Designing a minibinder for oligo-1,6-glucosidase

The target is oligo-1,6-glucosidase from a bioreactor metagenome, possibly a single domain of it.

Target sequence: MSHYKHLIRLRKAQPVYAEGTFELILKNHPQVFAYLRKSDTKQVLVLTNLSRNPCQVDLPTRVANKKWQLLSTNTADMPAVAKRLQMQPYDAWVFEEIG

Starting binder: DDDDAAAALLAFFAAVMPSPRVARRFVRVFAPVMEAVNGYDTAPDRSPEALRALIEELERKKRNTEKSSDPEFKAQMLAILEQRLRSLRARERQ

Predicted complex (target, then binder):
């Protein structure tokens, strides 16, 4: 419950979630639902593993080549964006573009 | 625990949706979809009939979602349902 309230505050602090345009990526991935939200001033990347199995993610080069900072995750680890990523079951990560 | 991790993921979806109303509706509709797909993936008897039934259930949810007058809910829900359906249909053809 407290994690959920933190996530609600994050959404209110980041207007890109409410106002940004939606672009699906990794359309063919069998486990991962991932997308970008873009506004005039900010872009966020959301990655979720919908499965109870771990999986590997290969990000599109145009996404992987940007600089990203972690905004939020439902895991104790501190994931970072790379071309190839490993996600544990039900991992959810939000990154914001920097620079 | 898988149930706790699944609940945490659904709470995460709620936080990244355009509004609390869209978030609540998305989670309510998608939670059973996530359970059904994961249940099928871990079942020892993943029969062609069970896969077809799962595909038909998601197709019904897609049709119901297409009727929504809420464009942000519709955009998010159709994206995830269509992706899930693409994966399941590919399995059916294997």
């Amino acid at each position: 419950m407290s994690h959920y309230k933190h996530l609600i505050r994050l959404r209110k602090a980041q207007p890109v979630y409410a106002e940004g345009t939606f672009e699906l990526i990794l359309k063919n991935h069998p486990q991962v639902f991932a997308y970008l939200r873009k506004s005039d001033t900010k872009q966020v990347l959301v990655l979720t593993n919908l499965s109870r199995n771990p999986c590997q993610v290969d990000l599109p080069t145009r996404v992987a080549n940007k600089k990203w900072q972690l905004l939020s995750t439902n895991t104790a680890d501190m994931p970072a964006v790379a071309k190839r990523l490993q996600m544990q079951p039900y991992d959810a990560w939000v990154f914001e573009e920097i620079g | 625990d898988d149930d706790d991790a699944a609940a945490a993921l659904l709470a995460f979806f709620a936080a990244v949706m355009p509004s609390p109303r869209v978030a609540r509706r998305f989670v309510r509709v998608f939670a059973p979809v996530m359970e059904a797909v994961n249940g099928y993936d871990t079942a020892p008897d993943r029969s062609p009939e069970a896969l077809r039934a799962l595909i038909e259930e998601l197709e019904r949810k897609k049709r119901n979602t297409e009727k929504s007058s809420d464009p942000e809910f519709k955009a998010q829900m159709l994206a995830i349902l269509e992706q899930r359906l693409r994966s399941l249909r590919a399995r059916e053809r294997q």

All structures and binding outcomes here are computer predictions, not measurements.

Q: Binder Ala31, in helix 2, has no steady contact with the target. Would Ala31Val make predicted binding worse or better?

A: Much worse. The variant has no reliable pose on the target. A branched side chain may disturb the binder's own fold.

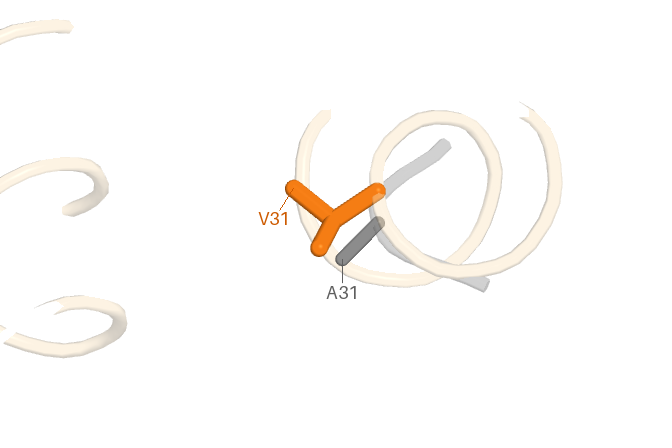
Ala31Val laid onto the earlier pose, with the old side chain gray, the new one orange and no target residue (otherwise blue) near enough to draw. The close-ups each come from a single predicted structure, whose polar contacts are dashed; the text counts only contacts that most of the models share.

Q: Phe30, in binder helix 2, rests against target Leu50. Is Phe30Leu expected to keep, gain or lose binding?

A: Likely to keep it. The smaller leucine loses that contact, which seems dispensable, though new contacts elsewhere may compensate. The starting design remains the running best.

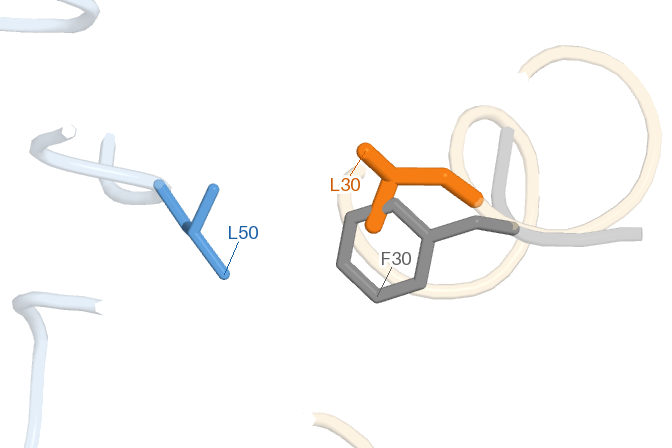
Phe30Leu beside target Leu50.

Q: Gln83, in binder helix 4, hydrogen-bonds to the backbone of target Leu26 and Val32 and touches Phe33. In which direction does Gln83Tyr shift predicted affinity?

A: Sharply downward. Tyrosine bonds to the target backbone at His29, Gln31 and Val32 and lies against Val32, Phe33 and Leu50. The Leu26 bond goes, as does binder Arg84's bond to target Pro30, so the ring may sit awkwardly against this loop.

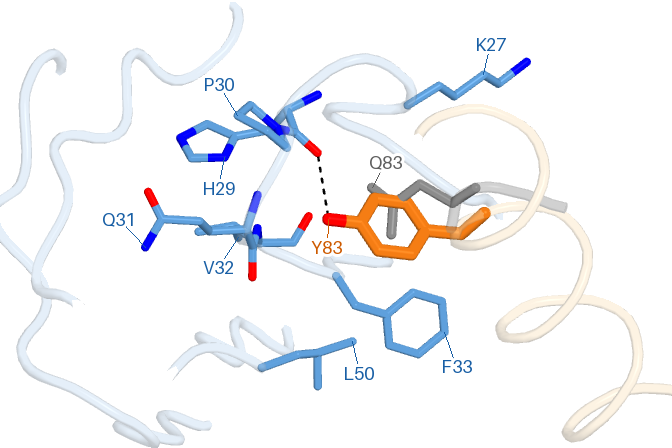
Gln83Tyr among target His29, Gln31, Val32, Phe33 and Leu50.

Q: Ala14, in binder helix 1, touches target Tyr4. What is the call on Ala14Phe: keep, cut or indifferent?

A: Cut; predicted binding worsens greatly. Phenylalanine still meets Tyr4, but binder Leu9 loses target Thr48 and binder Phe12 loses target Trp93. The ring may nudge helix 1 out of place.

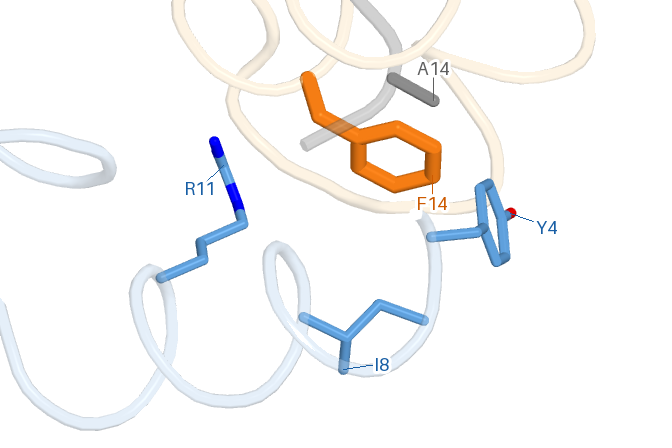
Ala14Phe near target Tyr4, Ile8 and Arg11.

Q: Ala11, in binder helix 1, only grazes target Leu7. Would Ala11Val be modelled as a worse binder or a better one?

A: Worse. Valine gains contact with target Tyr4, but it suits helices less well than alanine, which may outweigh that gain.

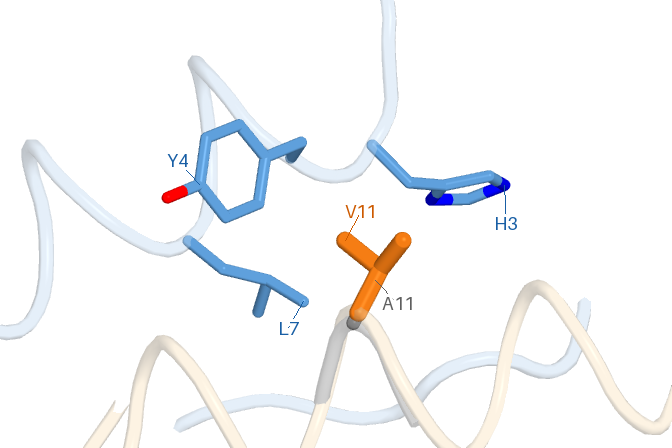
Ala11Val near target His3, Tyr4 and Leu7.

Q: Binder Gln83 still bonds to the backbone of target Leu26 and Val32 and touches Phe33. Is Gln83Trp expected to keep, gain or lose binding?

A: Likely to keep it, and the running best stands. Tryptophan bonds to the target backbone at His29 and Val32 and contacts Gln31, Val32, Phe33 and Leu50. Bulk alone therefore cannot explain tyrosine's result. Binder Arg84 retains its bond to target Pro30 here, which may be the difference.

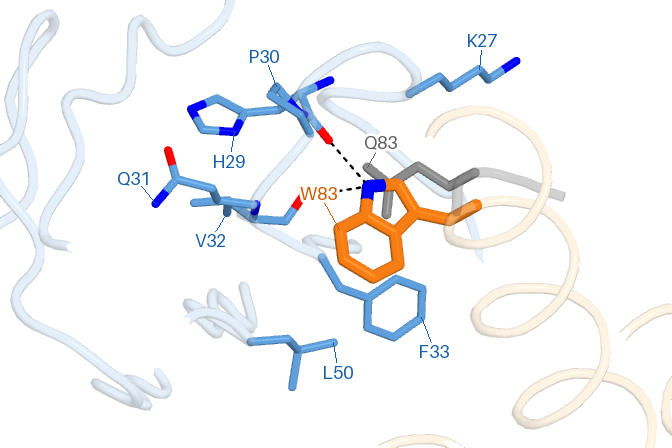
Gln83Trp among target His29, Gln31, Val32, Phe33 and Leu50.

Q: Gln76, in binder helix 4, touches target Phe22 and hydrogen-bonds to Arg37. Which way does Gln76Lys move computed affinity?

A: Downward. Lysine lies along target Phe22, Phe33 and Tyr35, but trades the hydrogen bond for a positive charge near Arg37. Repulsion is the likely cost.

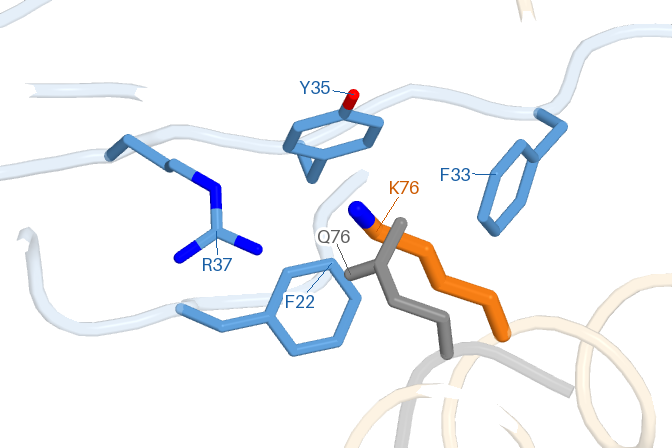
Gln76Lys with target Phe22, Phe33, Tyr35 and Arg37.

Q: Arg86, in binder helix 4, hydrogen-bonds to the backbone of target Lys27. Is Arg86Ala one to keep, cut or treat as indifferent?

A: Cut; modelled binding worsens. Alanine is too short to reach the target and has no side-chain donor, suggesting that the bond helps secure this loop.

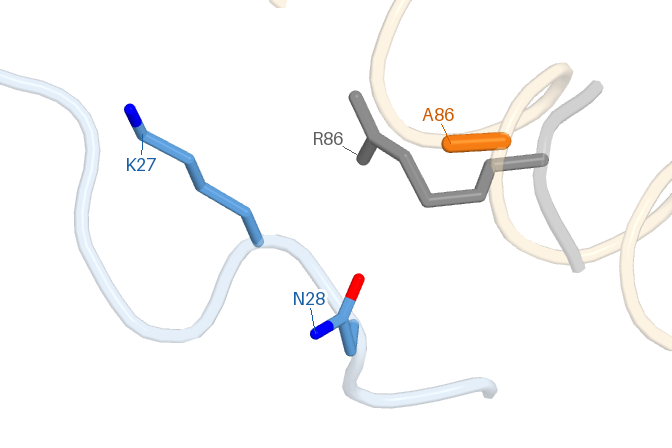
Arg86Ala near target Lys27 and Asn28.

Q: Leu9, in binder helix 1, nestles against target Thr48, Leu50 and Tyr90. Would Leu9Phe make predicted binding worse or better?

A: Neither, so leucine stays. Phenylalanine holds those contacts and adds target Ala92, while binder Phe12 and Phe13 each lose some packing. The patch seems to accept either hydrophobic residue.

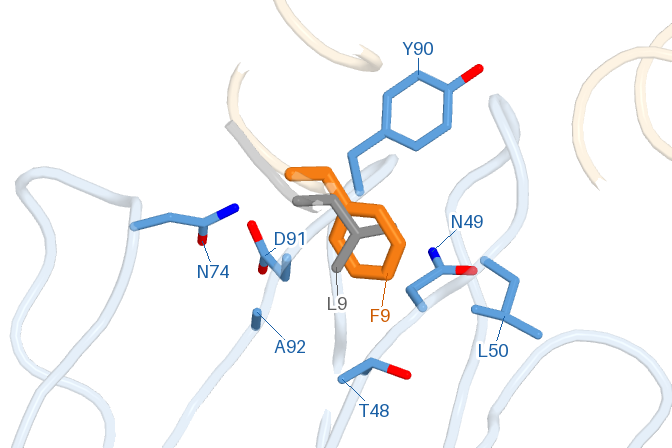
Leu9Phe against target Thr48, Leu50, Tyr90 and Ala92.

Q: Ala15, in binder helix 1, touches target Leu7. Should Ala15Trp be expected to keep, gain or lose binding?

A: Likely to keep it, and alanine stays. Tryptophan spreads over target Leu7, Leu10 and Arg11, so there is apparently room here but little reward for filling it.

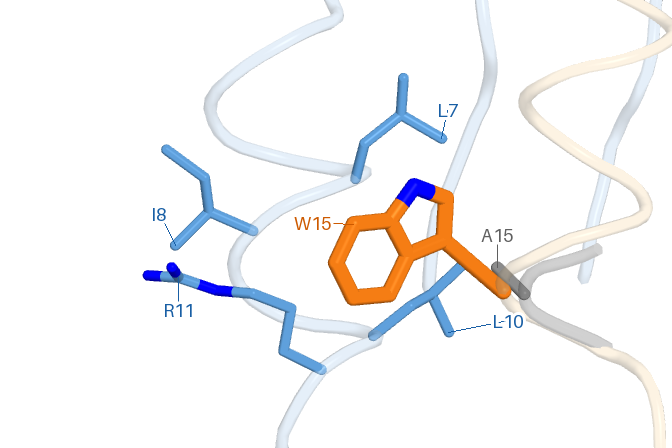
Ala15Trp beside target Leu7, Leu10 and Arg11.

Q: Ala8, in binder helix 1, just brushes target Asn74. In which direction does Ala8Arg shift predicted affinity?

A: Upward, and it joins the running best. Arginine also only brushes Asn74, so its own contacts do not explain the gain. Binder Ala79 now reaches target Leu24, and binder Gln83 leans on target Val32, perhaps reflecting a better overall fit.

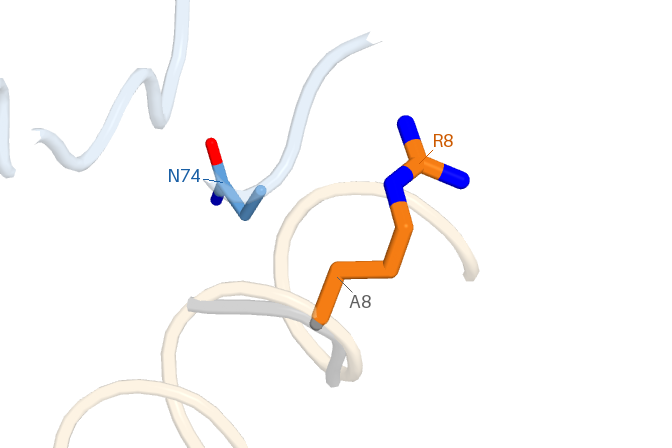
Ala8Arg near target Asn74.

Q: Ala6, in binder helix 1, sits against target Tyr90. What is the call on Ala6Gln: keep, cut or indifferent?

A: Keep; predicted binding improves, and the running best now carries Arg8 and Gln6. Glutamine has the same partner, Tyr90. Its longer side chain may cover more of the ring while leaving its polar tip in water.

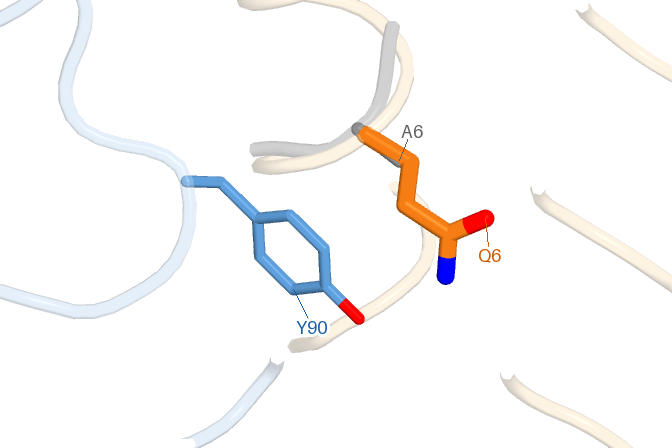
Ala6Gln against target Tyr90.

Q: Asp2, in binder helix 1, touches target Arg52 and Tyr90 and forms a salt bridge with the arginine. Would Asp2Glu make modelled binding worse or better?

A: Worse. Glutamate retains the salt bridge and adds a hydrogen bond to Tyr90, but binder Phe12 slips from target Val46 toward Ser72 and Thr73. The extra length may shift helix 1.

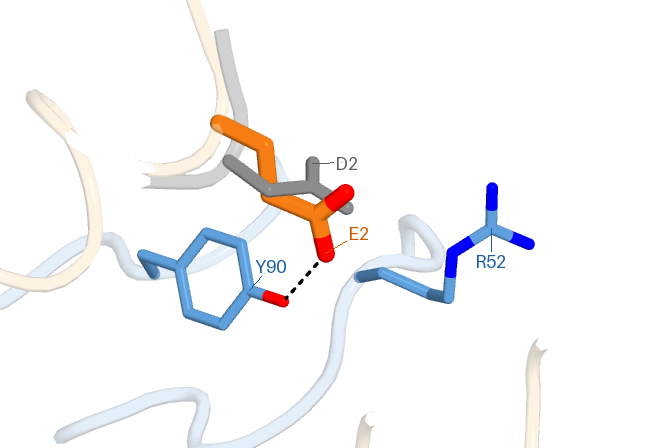
Asp2Glu with target Arg52 and Tyr90.

Q: Val16, in binder helix 1, rests on target Tyr17. Is Val16Ile expected to keep, gain or lose binding?

A: Likely to lose a great deal. Isoleucine reaches target Leu10 as well, but the pose shifts and helix 4 gives up contacts with target Pro30, Val32 and Phe33. Even one more carbon may be too much here.

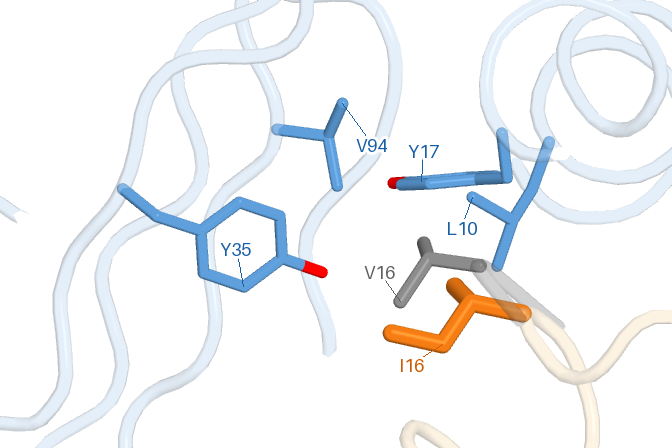
Val16Ile among target Leu10, Tyr17, Tyr35 and Val94.

Q: Ala5, in binder helix 1, also lies against target Tyr90. Which way does Ala5Gln move predicted affinity?

A: Downward. Glutamine still touches Tyr90, and the contacts do not explain the drop. The substitution that helps at position 6 may have less room at position 5.

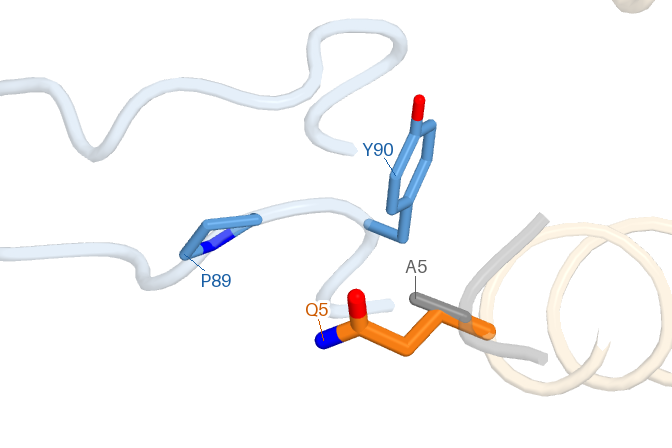
Ala5Gln beside target Pro89 and Tyr90.

Q: Pro18, in the binder loop after helix 1, skims target Tyr17, Ala18 and Arg37. Is Pro18Arg one to keep, cut or treat as indifferent?

A: Cut; predicted binding worsens drastically, and no dependable pose emerges. Proline may hold the loop in shape, and arginine could also be repelled by target Arg11 and Arg37.

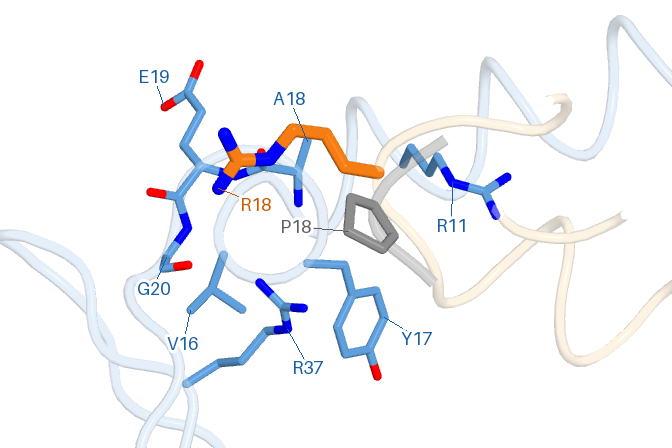
Pro18Arg laid onto the earlier pose, near target Arg11, Tyr17, Ala18 and Arg37.

Q: Ile80, in binder helix 4, contacts target Phe33 and Leu50. Would Ile80Leu make computed binding worse or better?

A: Much worse. Leucine holds Phe33 but loses Leu50, and binder Ala79, Gln83 and Ser87 lose contacts too. The two residues are the same size, so isoleucine's branching probably gives the better fit.

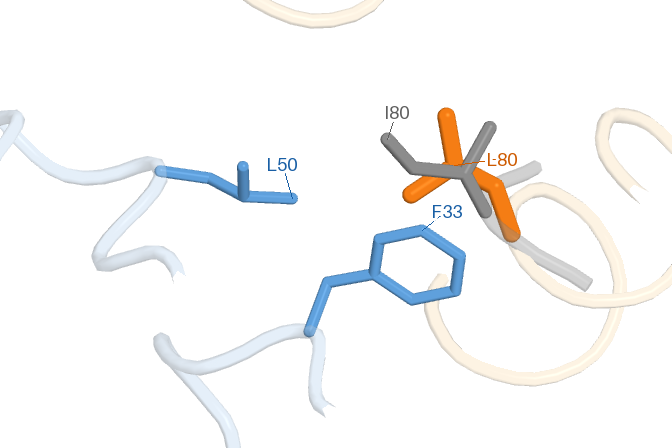
Ile80Leu with target Phe33 and Leu50.

Q: Thr42, in binder helix 2, leans on target Arg52. Is Thr42Glu expected to keep, gain or lose binding?

A: Likely to lose heavily. Glutamate forms a salt bridge with Arg52, but binder Ser87 lets go of target Pro30 and binder Gln83 rearranges. The new pairing may pull the binder askew, or compete with binder Asp2 for the same arginine.

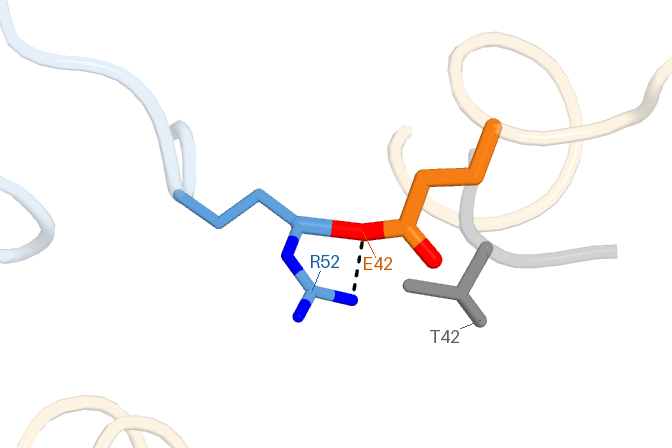
Thr42Glu beside target Arg52.

Q: In the running best, Ala14 of binder helix 1 has no steady target contact. In which direction does Ala14Glu shift predicted affinity?

A: Steeply downward. Glutamate finds no partner, while binder Met34 loses target Tyr90 and binder Gln83 loses its packing on target Val32. Taken with the Ala14Phe round, this suggests the position needs to stay small, possibly for the binder's own packing.

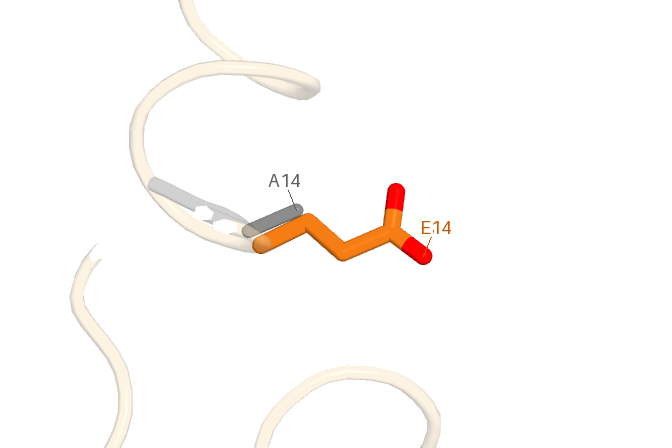
Ala14Glu, with no target residue near enough to draw.

The best design overall carries Ala8Arg and Ala6Gln. It is predicted to bind far better than the starting design, and its interface is modelled with confidence.

Final binder: DDDDAQARLLAFFAAVMPSPRVARRFVRVFAPVMEAVNGYDTAPDRSPEALRALIEELERKKRNTEKSSDPEFKAQMLAILEQRLRSLRARERQ

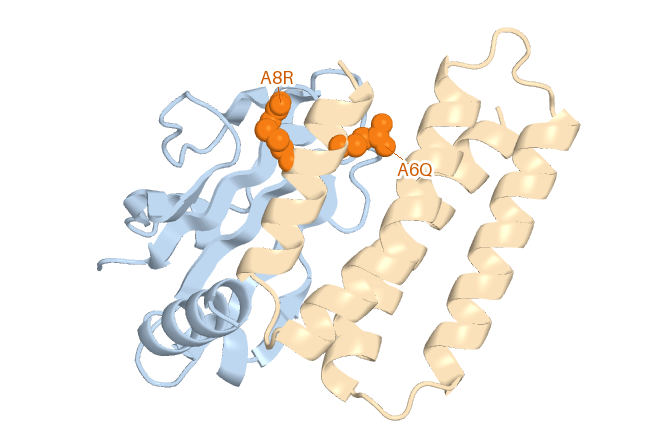
The final complex, with the target pale blue, the binder pale orange and the changed side chains as orange spheres.

The predictions favor a hydrophobic center. Binder Leu9, Phe12 and Phe13 cover the target surface formed by Phe33, Val46, Thr48, Leu50, Tyr90 and Ala92 to Val94, although neither phenylalanine was varied. Position 9 also accepts phenylalanine, whereas position 80 prefers isoleucine on target Phe33 and Leu50, and position 16 prefers valine on target Tyr17.

Around that center, the predictions favor a small Ala5 and a longer Gln6 at target Tyr90, the short acid Asp2 and neutral Thr42 at target Arg52, and arginine at binder position 8. Binder Gln83, Arg84, Arg86 and Ser87 supply hydrogen bonds to the target backbone between Lys27 and Val32, with tryptophan tolerated at 83 but tyrosine disfavored.

They also favor keeping binder Pro18, leaving the alanines at 11, 14 and 31 small, and avoiding positive charge near target Arg37. An added contact or salt bridge often comes with weaker predicted binding, especially when existing contacts loosen elsewhere.